# Fitting a minibinder to a cyclic nucleotide-binding domain

How can a small protein cover a greasy surface while accommodating the charges around it? This site, on a cyclic nucleotide-binding domain-containing protein from Nitrospirota, mixes hydrophobic helices and strands with acidic and basic side chains. The starting binder offers two helices and a C-terminal tail. All structures and outcomes here are computed, and none comes from an experiment.

Target: MENITQEKMIEILKKVHFFSGFTDEELKLISGFMQWIKFEAGDIIIKEGMIEKTFFLIIKGKVSIKKKTWMGSLKKAIDMISAGQIFGEMAFITGKPRTADIIAEEETYVLKFSAEEMLKDETKYAHILVKFYKKFAEALSERLAKADRELVNLSM

Starting binder: MKEYIEELKKPLEKLLKAIEKYEDDHDDEEYKKIKKEAIEAFDEALELYKEAEKKGKKKFFIIY

In silico complex, binder last:
């Protein structure tokens, strides 16, 4: 596994839109809860049904979202996401089981955020957690607004 | 599909308004409200996704 320094990790976070609006001090704190991970093509990064309070930022590579069938076979990708994008936020927020498999489609490097230690001292980190909730809510709202416009156009 | 999109607008707007208030006064009680409302909004998104999946509308929610 290839390692990066915390300085390099902070530089990466500053360039990602999701982390816009975080201070340098907050990014330093956040980097302490992150892990650099390399995945090979075909690796399962998130497994449907598991319960984990983590989310991921793609630094390099590409992943697909796939659902299992009743026979255990993986369906074809229903969406793909790539460098600069976040995944895994639903289970991070809700604590509910993962809703799909997420598979590396090529060599993929991610930063994994794990909340377990941060949540042990939630009041100390409340301002960071609120910023996370804001960014997740804004991202979902934007996806809904885009989908709504497309549906209106199609129904005309 | 459009009805699922509309069902999520209110919880998300409610959450974002609560966050706006927190950014003004940084109150611990407001944090607790935000956490509760975030969980509720995203739980509702998950339930609507499951309902759409049962009806064979597999692709129109983005669940990550």
């Amino acid at each position: 596994m290839e390692n990066i320094t915390q300085e390099k990790m902070i530089e990466i976070l500053k360039k990602v839109h999701f982390f816009s609006g975080f201070t340098d001090e907050e990014l330093k704190l956040i980097s302490g809860f992150m892990q650099w991970i390399k995945f090979e093509a075909g690796d399962i990064i998130i497994k449907e049904g598991m319960i984990e309070k983590t989310f991921f930022l793609i630094i390099k590579g590409k992943v697909s979202i796939k659902k299992k069938t009743w026979m255990g076979s993986l369906k074809k990708a229903i969406d793909m996401i790539s460098a600069g994008q976040i995944f895994g936020e639903m289970a991070f927020i809700t604590g509910k089981p993962r809703t799909a498999d997420i598979i590396a489609e090529e060599e993929t490097y991610v930063l994994k955020f794990s909340a377990e230690e941060m949540l042990k001292d939630e009041t100390k980190y409340a301002h960071i957690l609120v910023k996370f909730y804001k960014k997740f809510a804004e991202a979902l709202s934007e996806r809904l607004a885009k989908a709504d416009r497309e549906l209106v156009n199609l129904s005309m | 599909m459009k009805e699922y999109i509309e069902e999520l607008k209110k919880p998300l707007e409610k959450l974002l308004k609560a966050i706006e208030k927190y950014e003004d006064d940084h109150d611990d009680e407001e944090y607790k409200k935000i956490k509760k409302e975030a969980i509720e909004a995203f739980d509702e998104a998950l339930e609507l996704y499951k309902e759409a999946e049962k009806k064979g509308k597999k692709k129109f929610f983005i669940i990550y």

Each design makes swaps in the template, the best binder so far. Residues mentioned with numbers up to 64 are the binder's, and higher ones are the target's.

## The tail and helix 2

Which way does binding move with asparagine in place of Asp25, leucine in place of Ile62 and arginine in place of Tyr64? Predicted binding improves, and this becomes the template. Arg64 turns a hydrogen bond with Asp79 into a salt bridge, which may offset its nearness to positive Arg143. Leu62 adds a backbone hydrogen bond to Arg143 and reaches Leu144. Asn25 makes no lasting contact.

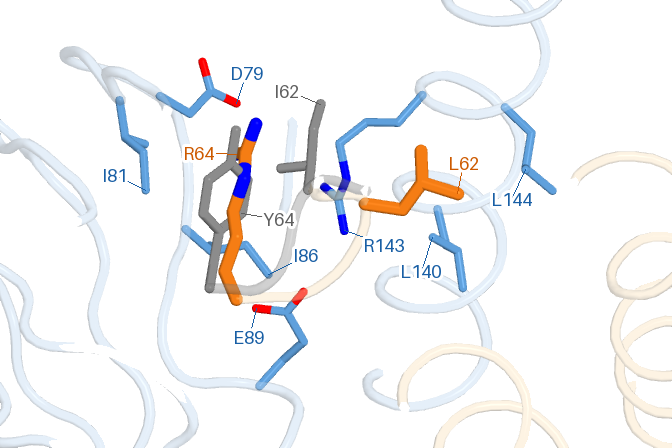
Arg64 and Leu62 near Asp79, Arg143 and Leu144, with old side chains gray, new ones orange and target residues blue. In every panel, a dashed line is a polar contact in that particular model; the text goes by what most predictions agree on, which may be fewer bonds.

Would phenylalanine in place of Lys2 and arginine in place of Tyr31 mature affinity? No, predicted affinity erodes sharply, and no reliable binding arrangement emerges. Lys2 only grazes the target, whereas Tyr31 hydrogen-bonds to Glu122 and covers Ala126, Leu129 and Val130. Putting charge on that hydrophobic patch is the likelier problem.

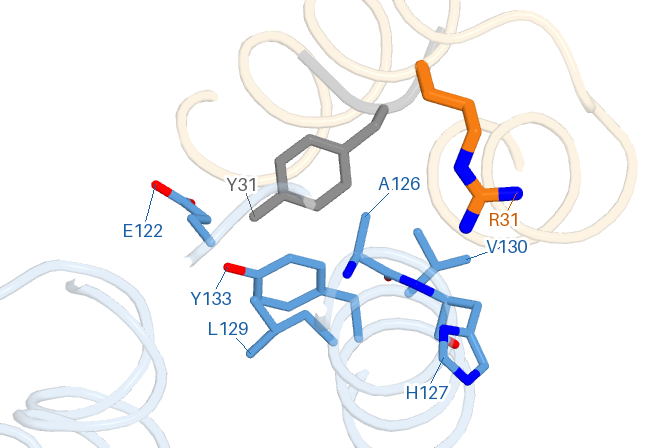
Arginine in place of Tyr31, overlaid on the template near Glu122, Leu129 and Val130.

Would alanine in place of Phe61 and lysine in place of Arg64 hurt? Yes, they are predicted to hurt badly. Ala61 gives up the ring's contacts with Ile65 and Ile78. Lys64 stays near Arg143 but loses the Asp79 salt bridge, so charge alone seems unable to anchor the tail.

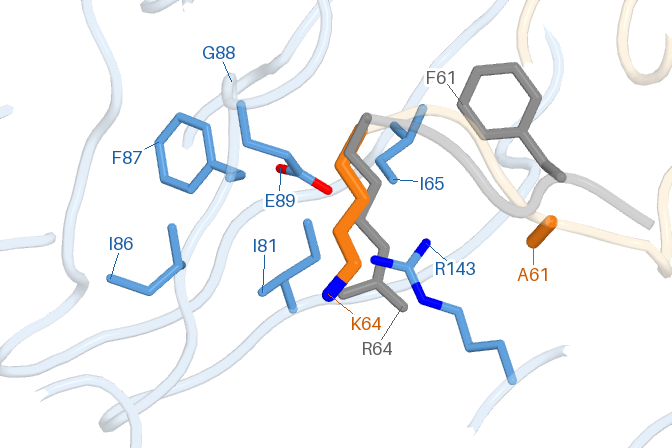
Lys64 and Ala61 near Ile65, Phe87 and Arg143.

## Helix 1 and the rim around Lys96

Is a colleague right that phenylalanine in place of Leu16 and tyrosine in place of Phe61 weaken binding? No, modelled binding is stronger, and both swaps enter the template. Phe16 extends from Ala137 to Glu138 and Ser141. Tyr61 keeps the ring's contacts and hydrogen-bonds to Thr99. Either addition could explain the gain.

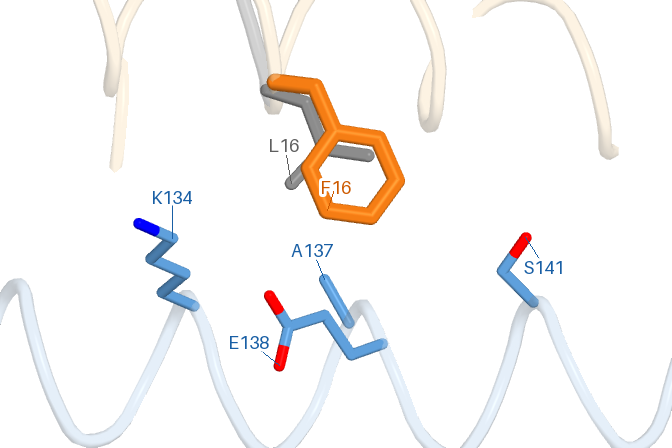
Phenylalanine in place of Leu16, beside Ala137, Glu138 and Ser141.

What should we expect from asparagine in place of Asp43 and tyrosine in place of Phe60? Much weaker binding is predicted. Asn43 loses the Lys96 salt bridge, and Tyr60 leaves Ala147 and Leu151, where phenylalanine lay. A hydroxyl may suit that nonpolar surface poorly.

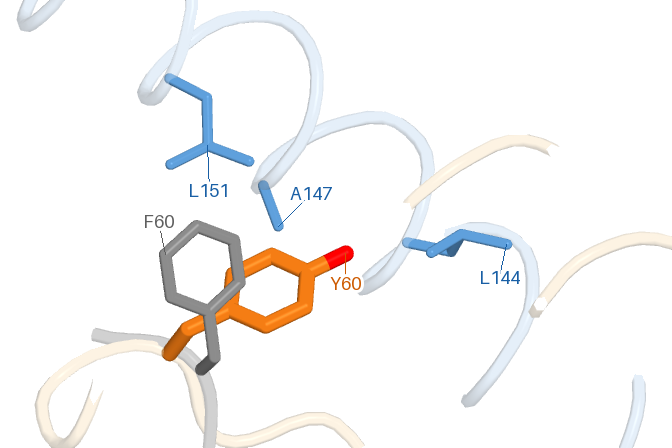
Tyrosine in place of Phe60, with Leu144, Ala147 and Leu151.

Does binding go down with asparagine in place of Asp43 and glutamate in place of Lys55? Yes, computed binding falls steeply. Asn43 rests against Thr94 and Lys96 without a salt bridge. Position 55 makes no steady contact either way, so any effect of its charge reversal is unexplained.

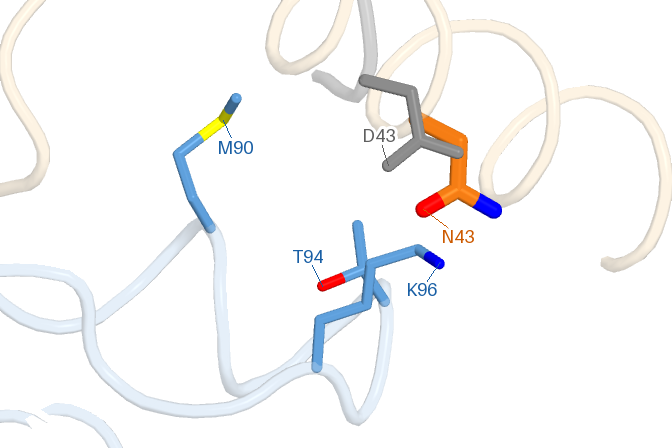
Asparagine in place of Asp43, near Thr94 and Lys96.

## The strands and the neighbouring helices

Which way does binding shift with histidine in place of Lys35, phenylalanine in place of Tyr61 and methionine in place of Arg64? Predicted binding deteriorates. His35 hydrogen-bonds to Tyr133 but forfeits the Glu122 salt bridge. Phe61 moves to Leu144 and Ala147, while Met64 loses Asp79 and only brushes the target, suggesting a dislodged tail.

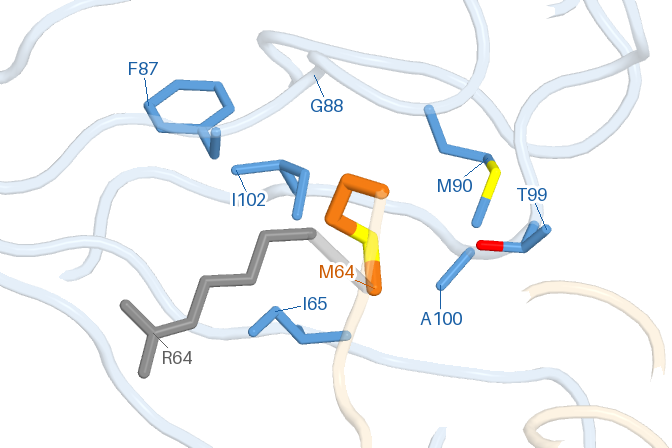
Methionine in place of Arg64, with Ile65, Met90 and Thr99.

Do tryptophan in place of Glu53 and glycine in place of Arg64 mature affinity? No, they erode modelled affinity. Trp53 gains contact with Lys67 and Ile78, but apparently cannot make up for glycine's loss of the Asp79 salt bridge and the packing against Ile81 and Phe87.

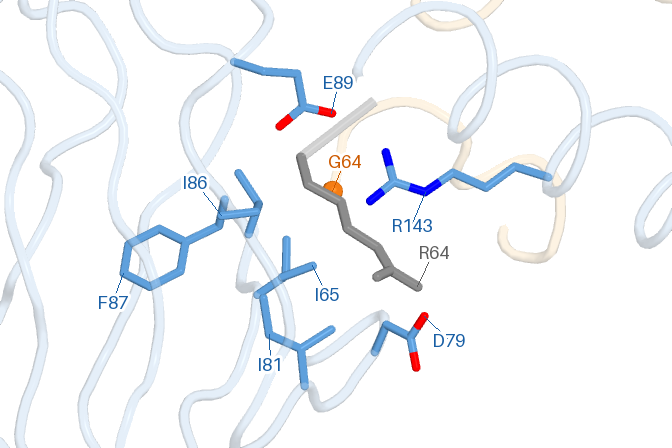
Glycine in place of Arg64, with Asp79, Ile81 and Phe87.

Would asparagine in place of Tyr22 and threonine in place of Ala41 harm binding? Yes, they are predicted to. Tyr22 covers Ala126, His127 and Val130 and hydrogen-bonds to the His127 backbone. Asparagine, probably too short, keeps none of this. Position 41 skims Leu140 before and after.

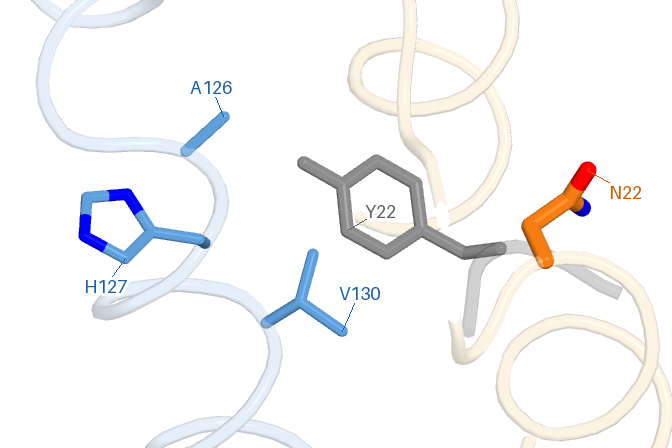
Asparagine in place of Tyr22, with Ala126, His127 and Val130.

Is it true that lysine in place of Pro11 and asparagine in place of Asp43 give a poorer binder? No, it is predicted to bind more strongly and becomes the template. Asn43 now hydrogen-bonds to Lys96. Lys11 has no steady target contact, but removing proline may stabilize helix 1. Since Asn43 also appears in much weaker designs, its partner swaps seem to matter.

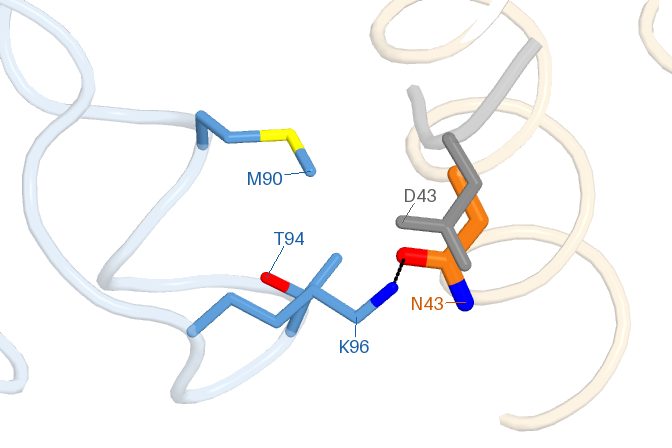
Asparagine in place of Asp43, beside Met90, Thr94 and Lys96.

## The face around Tyr133 and Leu140

What might lysine in place of Ala38 and leucine in place of Ala45 do? They are expected to weaken binding greatly, leaving no dependable model of the complex. The alanines sit against Tyr133 and Leu140, respectively. Crowding is possible, and burying lysine's charge would be especially costly.

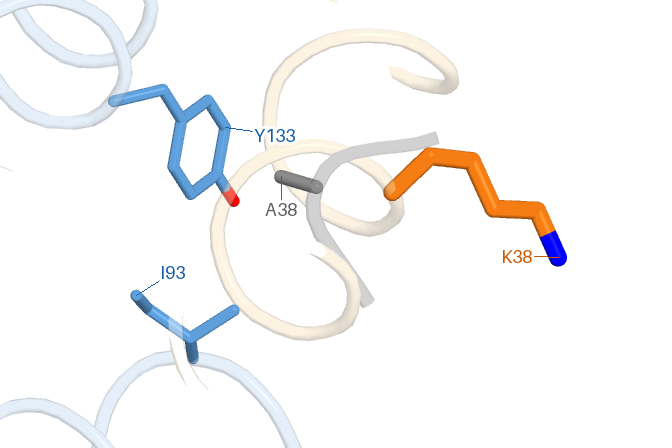
Lysine in place of Ala38, overlaid on the template near Ile93 and Tyr133.

Does binding drop with tryptophan in place of Tyr31, valine in place of Ala38 and glutamate in place of Tyr49? No, predicted binding stays about level, and the template stands. Trp31 covers the same patch plus Tyr133, without the Glu122 hydrogen bond. Val38 reaches Ile93, and Glu49 trades packing on Lys67 and Ile78 for a Lys67 salt bridge. Gains and losses may cancel.

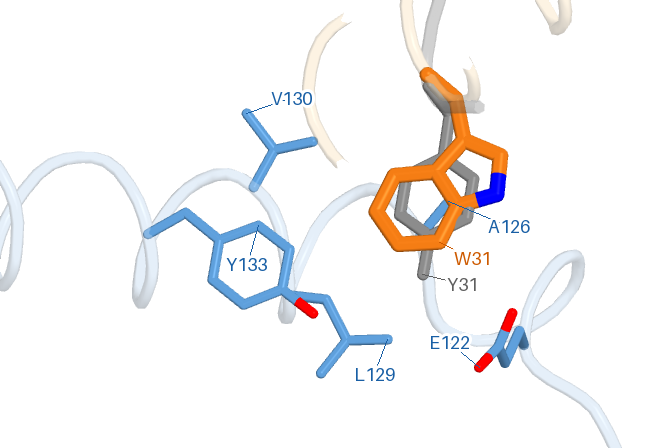
Tryptophan in place of Tyr31, against Leu129, Val130 and Tyr133.

Which direction does binding take with phenylalanine in place of Ala45 and glutamine in place of Lys59? Little change is predicted, so neither is kept. Phe45 adds Met90 to its Leu140 contact, while Gln59 leaves the Glu150 salt bridge for Ala147. Position 45 evidently has room, which points to Lys38 as the earlier difficulty.

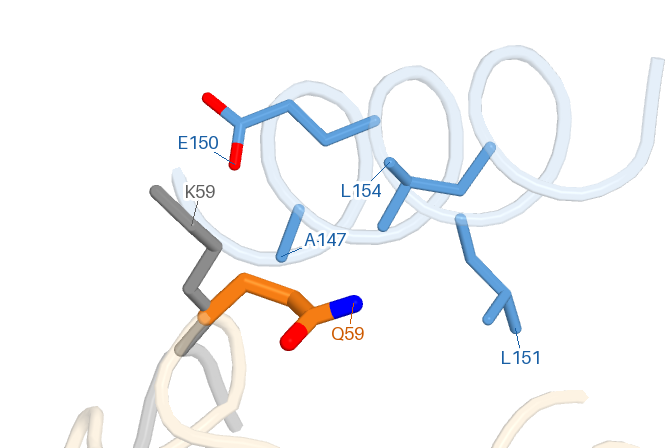
Glutamine in place of Lys59, near Ala147 and Glu150.

## Helix 1, the tail and the Val130 patch

Are histidine in place of Leu12 and isoleucine in place of Tyr22 affinity-maturing swaps? No, computed affinity falls sharply, and the binder's placement becomes uncertain. Leu12 nestles against Ala137, Leu140 and Ser141, where a polar ring may fit poorly. Isoleucine also cannot supply tyrosine's hydrogen bond to His127.

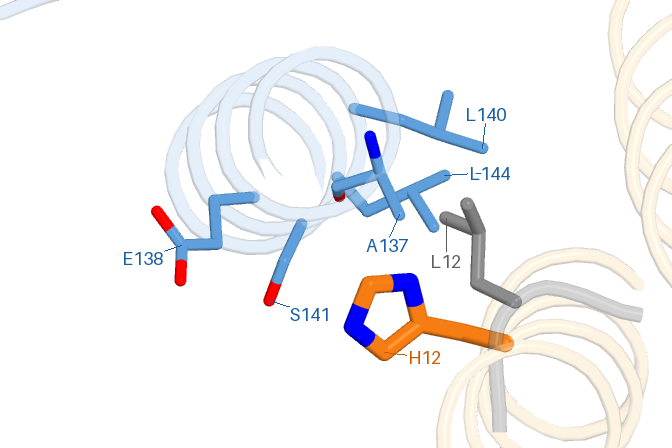
Histidine in place of Leu12, with Ala137, Leu140 and Ser141.

Would glycine in place of Ile5 and tyrosine in place of Arg64 hurt? Yes, predicted binding suffers. Gly5 all but loses Leu144 and may loosen the helix. Tyr64 hydrogen-bonds to Asp79 but lacks arginine's salt bridge and its backbone bonds to Gly88 and Glu89.

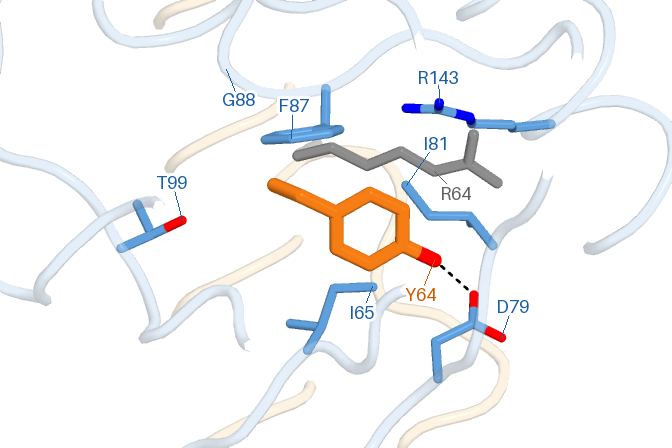
Tyrosine in place of Arg64, near Asp79, Gly88 and Arg143.

Is a colleague justified in expecting poorer binding with glutamine in place of Tyr31 and arginine in place of Lys59? Yes, predicted binding is far poorer, with no trustworthy bound structure. Arginine preserves the charge that pairs with Glu150, so suspicion falls on losing the aromatic cover over Leu129 and Val130.

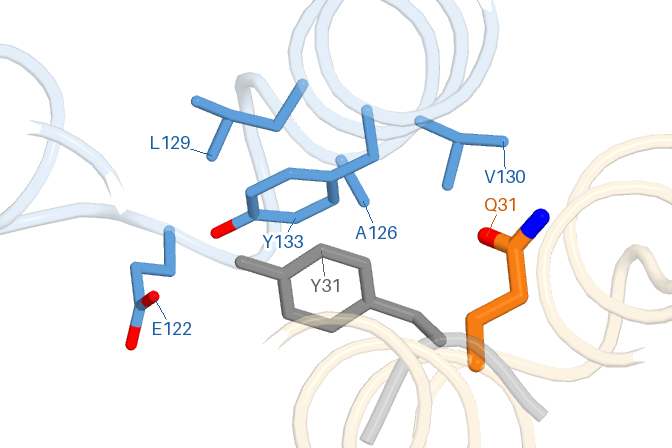
Glutamine in place of Tyr31, overlaid on the template near Glu122, Leu129 and Val130.

## What the target asks of a binder

The best design carries Lys11, Phe16, Asn25, Asn43, Tyr61, Leu62 and Arg64. It is predicted to bind far better than the starting binder, with a confidently modelled interface.

Best binder: MKEYIEELKKKLEKLFKAIEKYEDNHDDEEYKKIKKEAIEAFNEALELYKEAEKKGKKKFYLIR

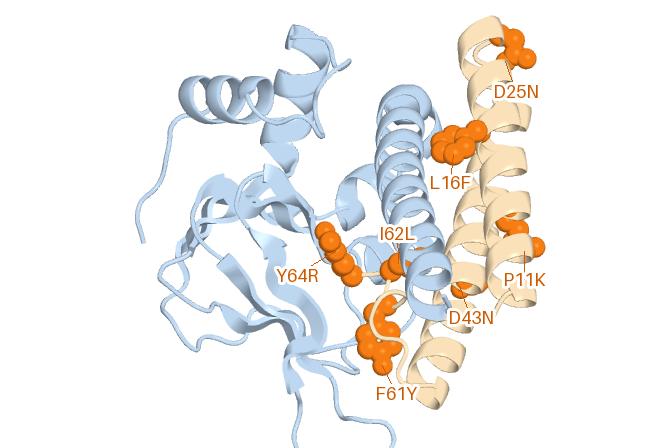
The whole complex, with the target pale blue, the binder pale orange and side chains changed from the start as orange spheres.

Every design combines swaps, so preferences at single positions are inferences. Along the target's helices, the predictions favor tyrosine at 22, a large aromatic at 31, a small nonpolar residue at 38, and hydrophobic side chains such as Ile5, Leu12 and Phe16. The unchanged Phe42 covers Met90, Ile93, Phe136 and Leu140. In the tail, they favor Phe60 against Leu151, a ring at 61 beside Ile78, leucine at 62, and Arg64 to pair with Asp79 while its backbone bonds to Gly88.

Positions 45, 49 and 59 appear more forgiving. The predictions argue against polar or charged replacements at 12, 31 and 38, a hydroxyl on Phe60, and stripping away the side chains at 22, 61 or 64.